The target was a putative transcriptional regulator from Clostridia, or possibly one domain of it. The site was a mostly helical surface with a short stretch of loop, and the binder was an antibody Fv.

Target sequence: MISYKPLFETMSAKGITSYALFKKGFPKATYYSIRKGNSVSTNTINQLCKILKCSVSDIIEYVEDEE

Starting Fv: VH: EVQLVESGGGLVQPKGSLKLSCAASGFTFSDEFMNWVRQAPGKGLEWVARIVTKKHNYVTYYADSVKDRFTISRDDSQSMLYLQMNNLKTEDTAMYYCVREFSDYWGQGTSVTVSS VL: DIQMTQSPASLSASVGETVTITCRASGNVDGWLAWFQQKQGKSPQLLVYNADKLADGVPSRFSGSGSGTQYSLKINSLQPEDFGSYYCQHYYQMPPTFGGGTKLEIK

Predicted complex (target, then binder):
Amino acid sequence: MISYKPLFETMSAKGITSYALFKKGFPKATYYSIRKGNSVSTNTINQLCKILKCSVSDIIEYVEDEE
Amino acid sequence: EVQLVESGGGLVQPKGSLKLSCAASGFTFSDEFMNWVRQAPGKGLEWVARIVTKKHNYVTYYADSVKDRFTISRDDSQSMLYLQMNNLKTEDTAMYYCVREFSDYWGQGTSVTVSS
Amino acid sequence: DIQMTQSPASLSASVGETVTITCRASGNVDGWLAWFQQKQGKSPQLLVYNADKLADGVPSRFSGSGSGTQYSLKINSLQPEDFGSYYCQHYYQMPPTFGGGTKLEIK
Repeated sequence: MISYKPLFETMSAKGITSYALFKKGFPKATYYSIRKGNSVSTNTINQLCKILKCSVSDIIEYVEDEE
Repeated sequence: EVQLVESGGGLVQPKGSLKLSCAASGFTFSDEFMNWVRQAPGKGLEWVARIVTKKHNYVTYYADSVKDRFTISRDDSQSMLYLQMNNLKTEDTAMYYCVREFSDYWGQGTSVTVSS
Repeated sequence: DIQMTQSPASLSASVGETVTITCRASGNVDGWLAWFQQKQGKSPQLLVYNADKLADGVPSRFSGSGSGTQYSLKINSLQPEDFGSYYCQHYYQMPPTFGGGTKLEIK
């Protein structure tokens, strides 16, 4: 599965709140969809990398599924 | 199994120094943000310090009550977390816990008593 | 800093009762909130994270809810092992502060 754990760690490490993310133009609805674990487009990943000044691996990771 | 084992607590006089250690096992320590949390006798929990990972340049954060006196550090090669405590005050008397961030894992704590 | 005001500070209840503990934040914490249980003489243990997610191995009689600045922990059908202290903590921004705690005692 694809996990957004890296995204929330990156935000925490950089001291960036969801409010700060929204002020930089990131859509609220997309953020809360991510919180639920829903899939997003690569354009969304690109936007997060730009705002957070980080790489793709700082946003998502693959976690091997267990049975 | 995840384990966090604190050590280095003891009795120390005011203005003294003490270094706490936390040995971590059962997970990839270098991938996790780490914290110290303390609890004075009969009181609630107080967050003390955090250190992030190498990926995030080992940025550190401190509670105002300990800033400039305490230094959090880590040794990822040995899976060790540290808390250097300088210029200790009686109000620093507490059980000190090693805590993995966003996790259900706390160490059992090491006791620090600052008394004349 | 965001301060967490936890209520009640103490609570007496009987086995089998349902209790609710509340945590109010001085500013929005946006669901970045955890609940911990601490039994006497032991270290705290995570019960709930992200406001409403149960940690692994936590009984389903525990539930978390809330949003924004208001959060609750509900314990249905209290068991003898549930007595102890409960703390909330936010991790929305630095510093990640704890509530003052709630001591849950057997009536």

All structures and binding outcomes here were predicted computationally, and none was measured. Binder residues carry H: or L: for the heavy or light chain, while target residues have no prefix. Numbering runs sequentially along each chain. Each variant was built on and compared with the baseline, the best design up to that point.

The first mutation, H:Phe33Met, replaced a CDR-H1 ring that rested against Glu9 and Ala13. It was predicted to disfavor binding strongly. No reliable bound arrangement emerged. A flexible methionine may have replaced the ring's packing poorly, at least among the starting design's other residues.

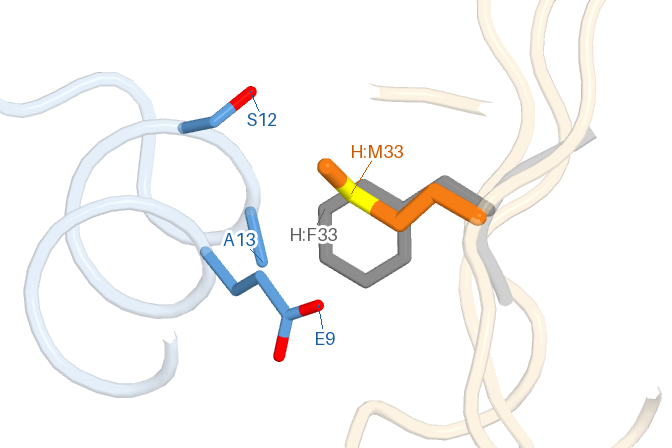
H:Phe33Met near Glu9, Ser12 and Ala13, with the old side chain gray, the new one orange and target residues blue. Throughout, dashed lines are the polar contacts of just the one model drawn; the text counts only contacts that most of the models share.

H:Arg50Tyr exchanged a CDR-H2 arginine that hydrogen-bonded to Ser12. Modelled target engagement fell far below the baseline, and the Fv could not be placed with confidence. Tyrosine can also donate a hydrogen bond, so the arginine's charge or flexible reach may have mattered.

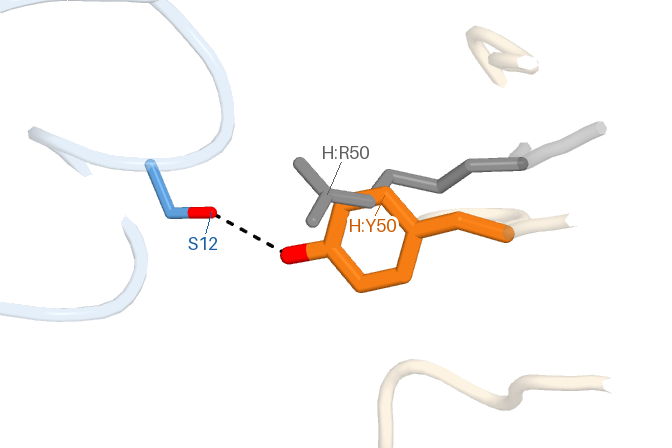
H:Arg50Tyr beside the target's Ser12.

L:Pro96Tyr altered a CDR-L3 proline that had no consistent target contact. This variant was expected to bind more avidly, and it became the baseline. The tyrosine hydrogen-bonded to Ser12, and L:Tyr92 gained a bond to the Tyr19 backbone. H:Glu32 lost both its salt bridge to Lys5 and its unfavorable proximity to Glu9, while H:Lys55 lost a bond to the Ser57 backbone. The benefit may have come from this wider resettling.

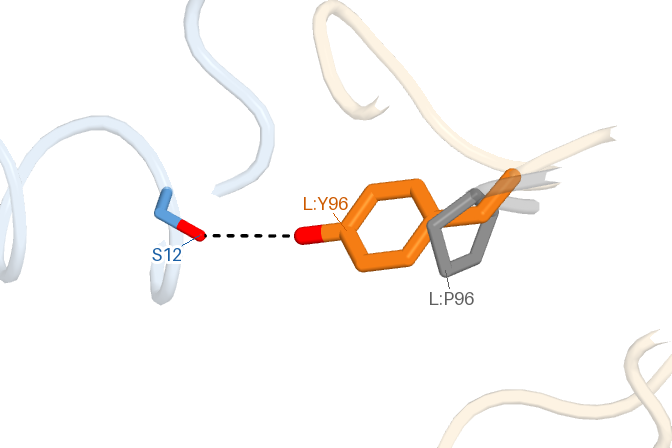
L:Pro96Tyr beside the target's Ser12.

L:Asp30Glu lengthened a CDR-L1 residue that hydrogen-bonded to Ser18 and Tyr32, lay against Tyr32, and held Arg35 through a salt bridge and a backbone hydrogen bond. It produced looser predicted binding and was dropped. Glutamate kept the Tyr32 contacts and the backbone bond but lost Ser18 and the salt bridge, suggesting that the charge needed aspartate's shorter reach.

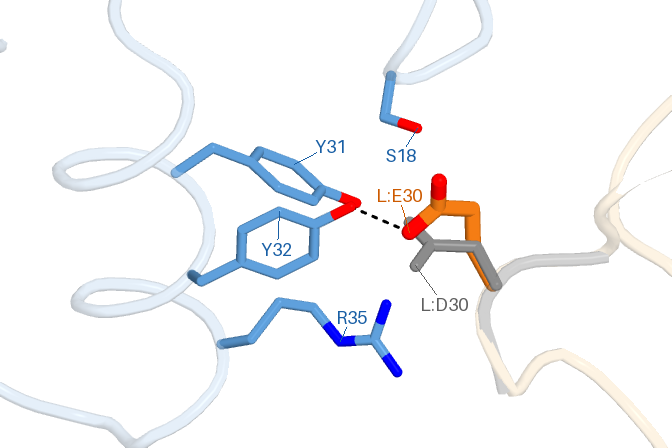
L:Asp30Glu among Ser18, Tyr31, Tyr32 and Arg35.

The next variant combined H:Arg50Pro, H:Val52Leu, L:Gly31Ser and L:Tyr92Leu. H:Arg50 had bonded to the side chain and backbone of Ser12, H:Val52 had rested on Ala13, and L:Gly31 had grazed Arg35. L:Tyr92 had lain against Thr17 while bonding to Ser18 and the Tyr19 backbone. With this set included, the binder was predicted to underperform the baseline badly. No dependable complex resulted. Removing hydrogen-bonding groups from both chains was a plausible cause, though no single mutation could be blamed.

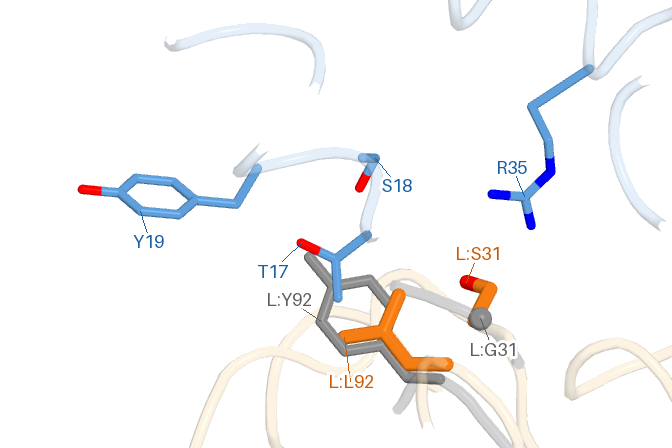
L:Tyr92Leu and L:Gly31Ser, overlaid on the baseline pose, with Thr17, Ser18, Tyr19 and Arg35.

H:Lys55Ser put a small, neutral residue where a CDR-H2 lysine had formed a salt bridge with Asp58. In the prediction, this variant bound far worse. Its position on the target was uncertain, consistent with the charge pair having served as an anchor.

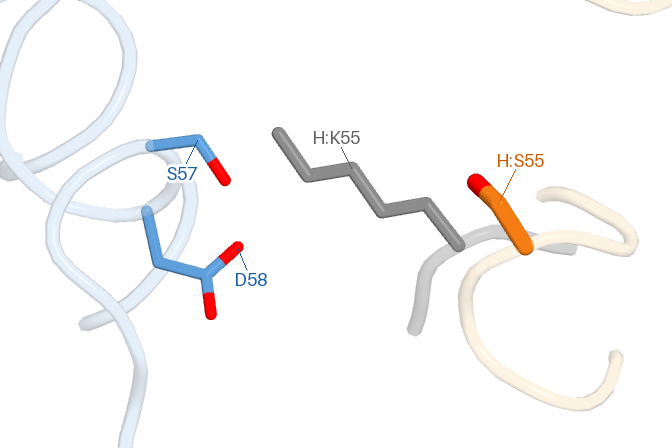
H:Lys55Ser, overlaid on the baseline pose, with Ser57 and Asp58.

H:Phe33Trp, H:Lys55Arg, H:Glu101Tyr and L:Tyr96Trp were tried together. The old residues had, respectively, contacted Ala13, paired with Asp58, brushed Ser12 from CDR-H3 and hydrogen-bonded to Ser12. The combination strongly disfavored computed binding and gave no trustworthy pose. Every replacement was larger, so crowding was possible, but the individual effects were not separated.

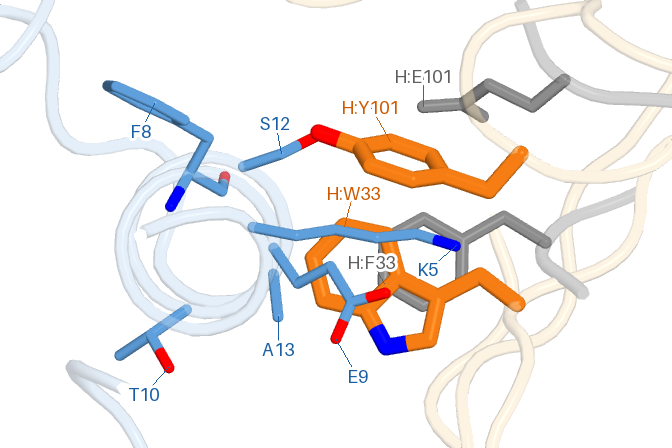
H:Phe33Trp and H:Glu101Tyr with Lys5, Phe8, Glu9, Thr10, Ser12 and Ala13.

H:Arg50Lys kept the positive charge on the residue that bonded to Ser12's side chain and backbone. Predicted engagement improved, and the mutation joined L:Pro96Tyr in the baseline. Lysine made the same bonds, while L:Tyr96 lost its own bond to Ser12. The smaller cation may have fitted more easily, but the contacts alone did not explain the gain.

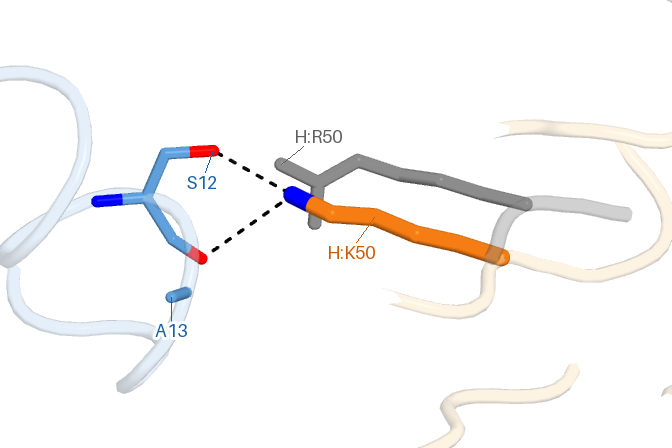
H:Arg50Lys beside Ser12 and Ala13.

H:His56Phe changed a CDR-H2 ring that sat against Thr10 and Ala13. The variant was expected to bind about as avidly as the baseline and was not adopted. Phenylalanine covered the same residues, suggesting that packing mattered more here than histidine's polar nitrogens.

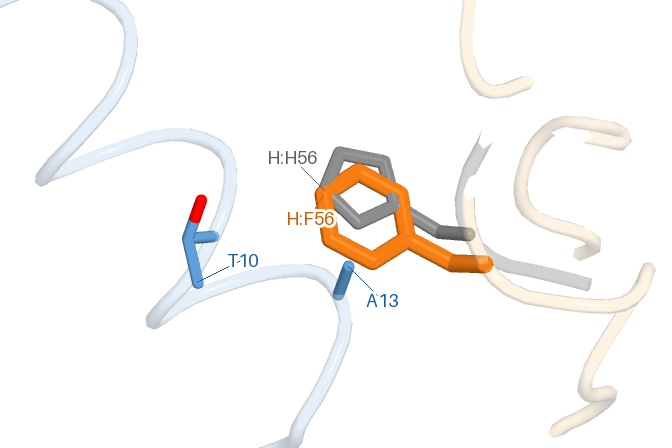
H:His56Phe beside Thr10 and Ala13.

Another variant carried H:Lys50Thr, H:Phe102Ser, L:Asp30Met and L:Gly31Arg. H:Lys50 had bonded to Ser12, and L:Asp30 to Ser18, Tyr32 and Arg35, whereas H:Phe102 had only skimmed Ser12, as L:Gly31 had Arg35. Together the mutations produced much looser modelled binding, with no well-defined placement. Losing the polar contacts of H:Lys50 and L:Asp30 was a likely contributor, and a new cation near Arg35 may have added repulsion.

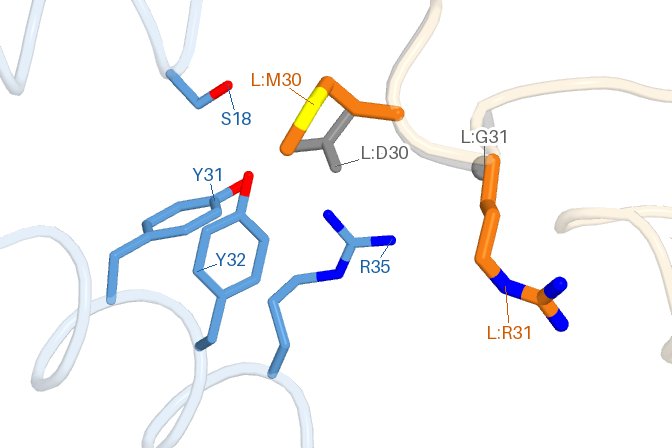
L:Asp30Met and L:Gly31Arg, overlaid on the baseline pose, with Ser18, Tyr31, Tyr32 and Arg35.

H:Phe33Leu, H:Lys55Gly, L:Asp30Arg and L:Gln93Tyr came next. In that order, the old residues had rested on Glu9 and Ala13; paired with Asp58; held Ser18, Tyr32 and Arg35; and lightly touched Thr17. With these included, the binder was predicted to fall far short of the baseline, and its pose was unresolved. The set removed the partners of both Asp58 and Arg35, which could account for the decline, though neither effect was isolated.

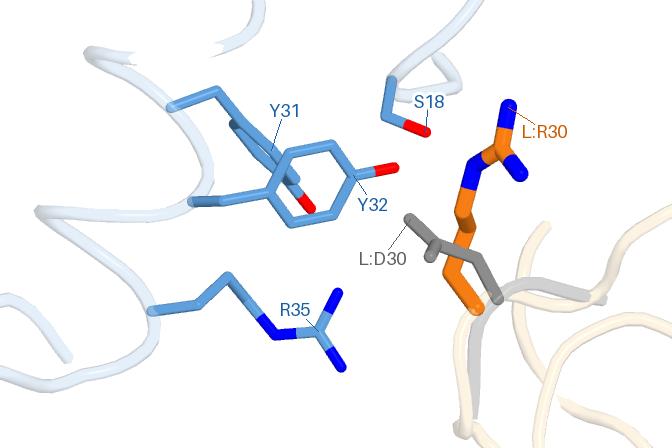
L:Asp30Arg, overlaid on the baseline pose, with Ser18, Tyr31, Tyr32 and Arg35.

H:Glu32Trp, H:Phe33Met, H:His56Phe and L:Gln93Glu were then combined. H:Glu32 had no persistent contact by this stage, H:Phe33 lay against Glu9 and Ala13, H:His56 met Thr10 and Ala13, and L:Gln93 grazed Thr17. This variant was predicted to bind better, and all four mutations entered the baseline.

H:Met33 kept the Ala13 packing and H:Phe56 extended its contacts to Lys14, while H:Trp32 and L:Glu93 engaged no more than their predecessors had. H:Glu101 lost a hydrogen bond it had been making to Ser12 and now lay near the like-charged Glu9. These contacts did not clearly explain the gain. H:Phe33Met had been very costly alone in the starting design, so its effect apparently depended on the surrounding sequence.

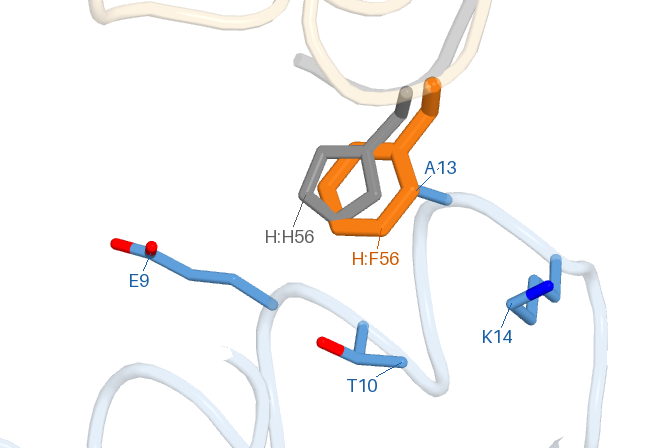
H:His56Phe with Glu9, Thr10, Ala13 and Lys14.

H:Phe56His restored histidine where phenylalanine contacted Thr10, Ala13 and Lys14. Its predicted influence on binding was roughly neutral, and the baseline kept phenylalanine. Histidine retained Thr10 and Ala13 but lost Lys14, implying that the Lys14 contact had contributed little to the preceding gain.

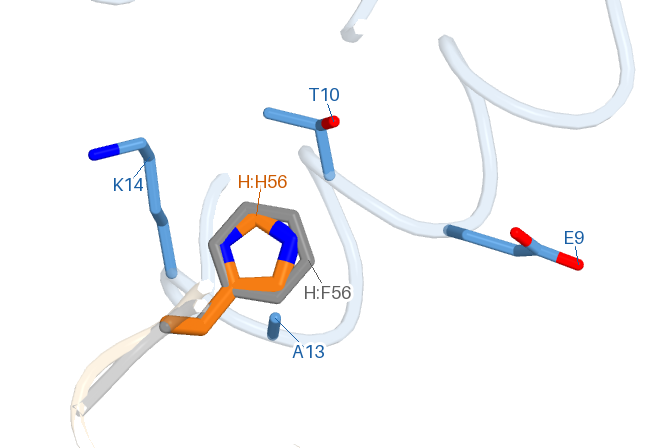
H:Phe56His with Glu9, Thr10, Ala13 and Lys14.

L:Asp30Tyr placed an aromatic ring where aspartate held Ser18, Tyr32 and Arg35. Computed engagement was greatly reduced relative to the baseline. Tyrosine lay against Ser18, Tyr19 and Phe22, giving up the aspartate's hydrogen bonds and salt bridge, and L:Tyr92 lost its bond to Ser18. Elsewhere, L:Gly31 gained a backbone bond with Arg35, H:Phe102 met Glu9, and H:Glu101 left Glu9's vicinity and bonded to Ser12. These additions apparently could not replace the polar network.

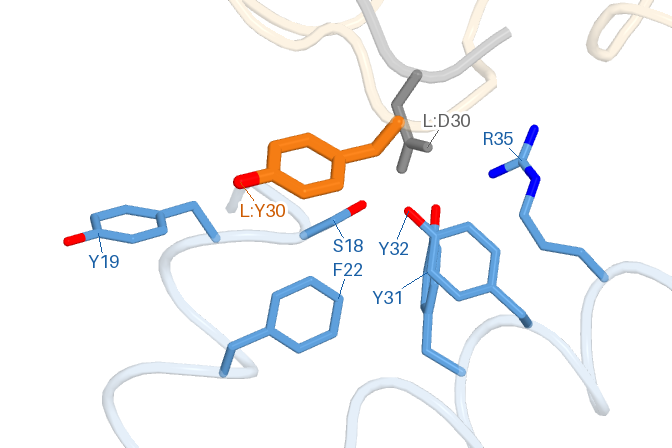
L:Asp30Tyr among Ser18, Tyr19, Phe22, Tyr31, Tyr32 and Arg35.

H:Lys55Asp reversed the charge of the residue paired with Asp58. The binder was expected to bind much less avidly than the baseline, and no convincing complex was found. Repulsion may have contributed, although the serine variant suggested that losing the lysine was damaging enough.

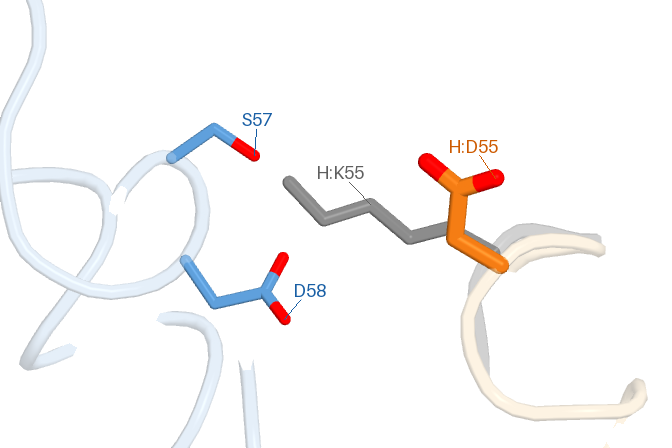
H:Lys55Asp, overlaid on the baseline pose, with Ser57 and Asp58.

The best design overall carried H:Glu32Trp, H:Phe33Met, H:Arg50Lys, H:His56Phe, L:Gln93Glu and L:Pro96Tyr. It was predicted to bind far better than the starting Fv, with a confidently modelled interface.

Final Fv: VH: EVQLVESGGGLVQPKGSLKLSCAASGFTFSDWMMNWVRQAPGKGLEWVAKIVTKKFNYVTYYADSVKDRFTISRDDSQSMLYLQMNNLKTEDTAMYYCVREFSDYWGQGTSVTVSS VL: DIQMTQSPASLSASVGETVTITCRASGNVDGWLAWFQQKQGKSPQLLVYNADKLADGVPSRFSGSGSGTQYSLKINSLQPEDFGSYYCQHYYEMPYTFGGGTKLEIK

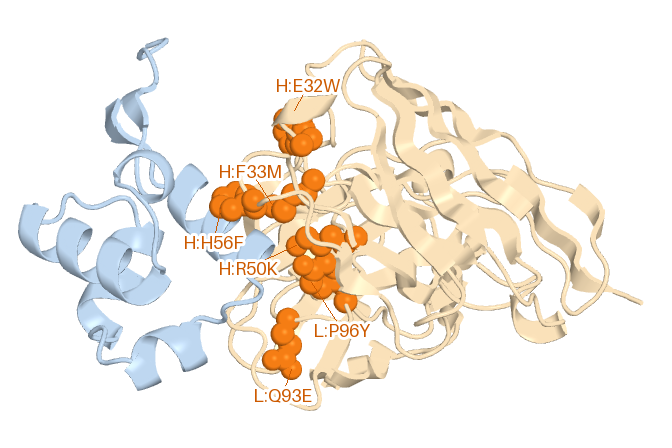
The whole final complex, with the target pale blue, the binder pale orange and side chains that differ from the start as orange spheres.

The predictions favored a binder with well-placed charged side chains: a short acid, L:Asp30, for Ser18, Tyr32 and Arg35; H:Lys55 opposite Asp58; and a flexible cation at H:50 for Ser12, with lysine preferred to arginine. Packing centered on Ala13, which met H:Met33, H:Val52 and a ring at H:56, where histidine and phenylalanine served about equally. Methionine at H:33 was favored only as part of a combination. The framework residue H:Tyr61 bonded to the Ala13 backbone, L:Trp32 lay against Phe8 and Arg35, and L:Tyr92 engaged Thr17 through Tyr19, though none of these was tested alone. Tyrosine was preferred to proline at L:96, although its Ser12 bond did not persist.

The predictions argued against a longer acid or a tyrosine at L:30, a neutral or acidic residue at H:55, and giving up the cation at H:50. Every combination that altered one of those positions fared far worse, while the one that left them intact improved predicted binding.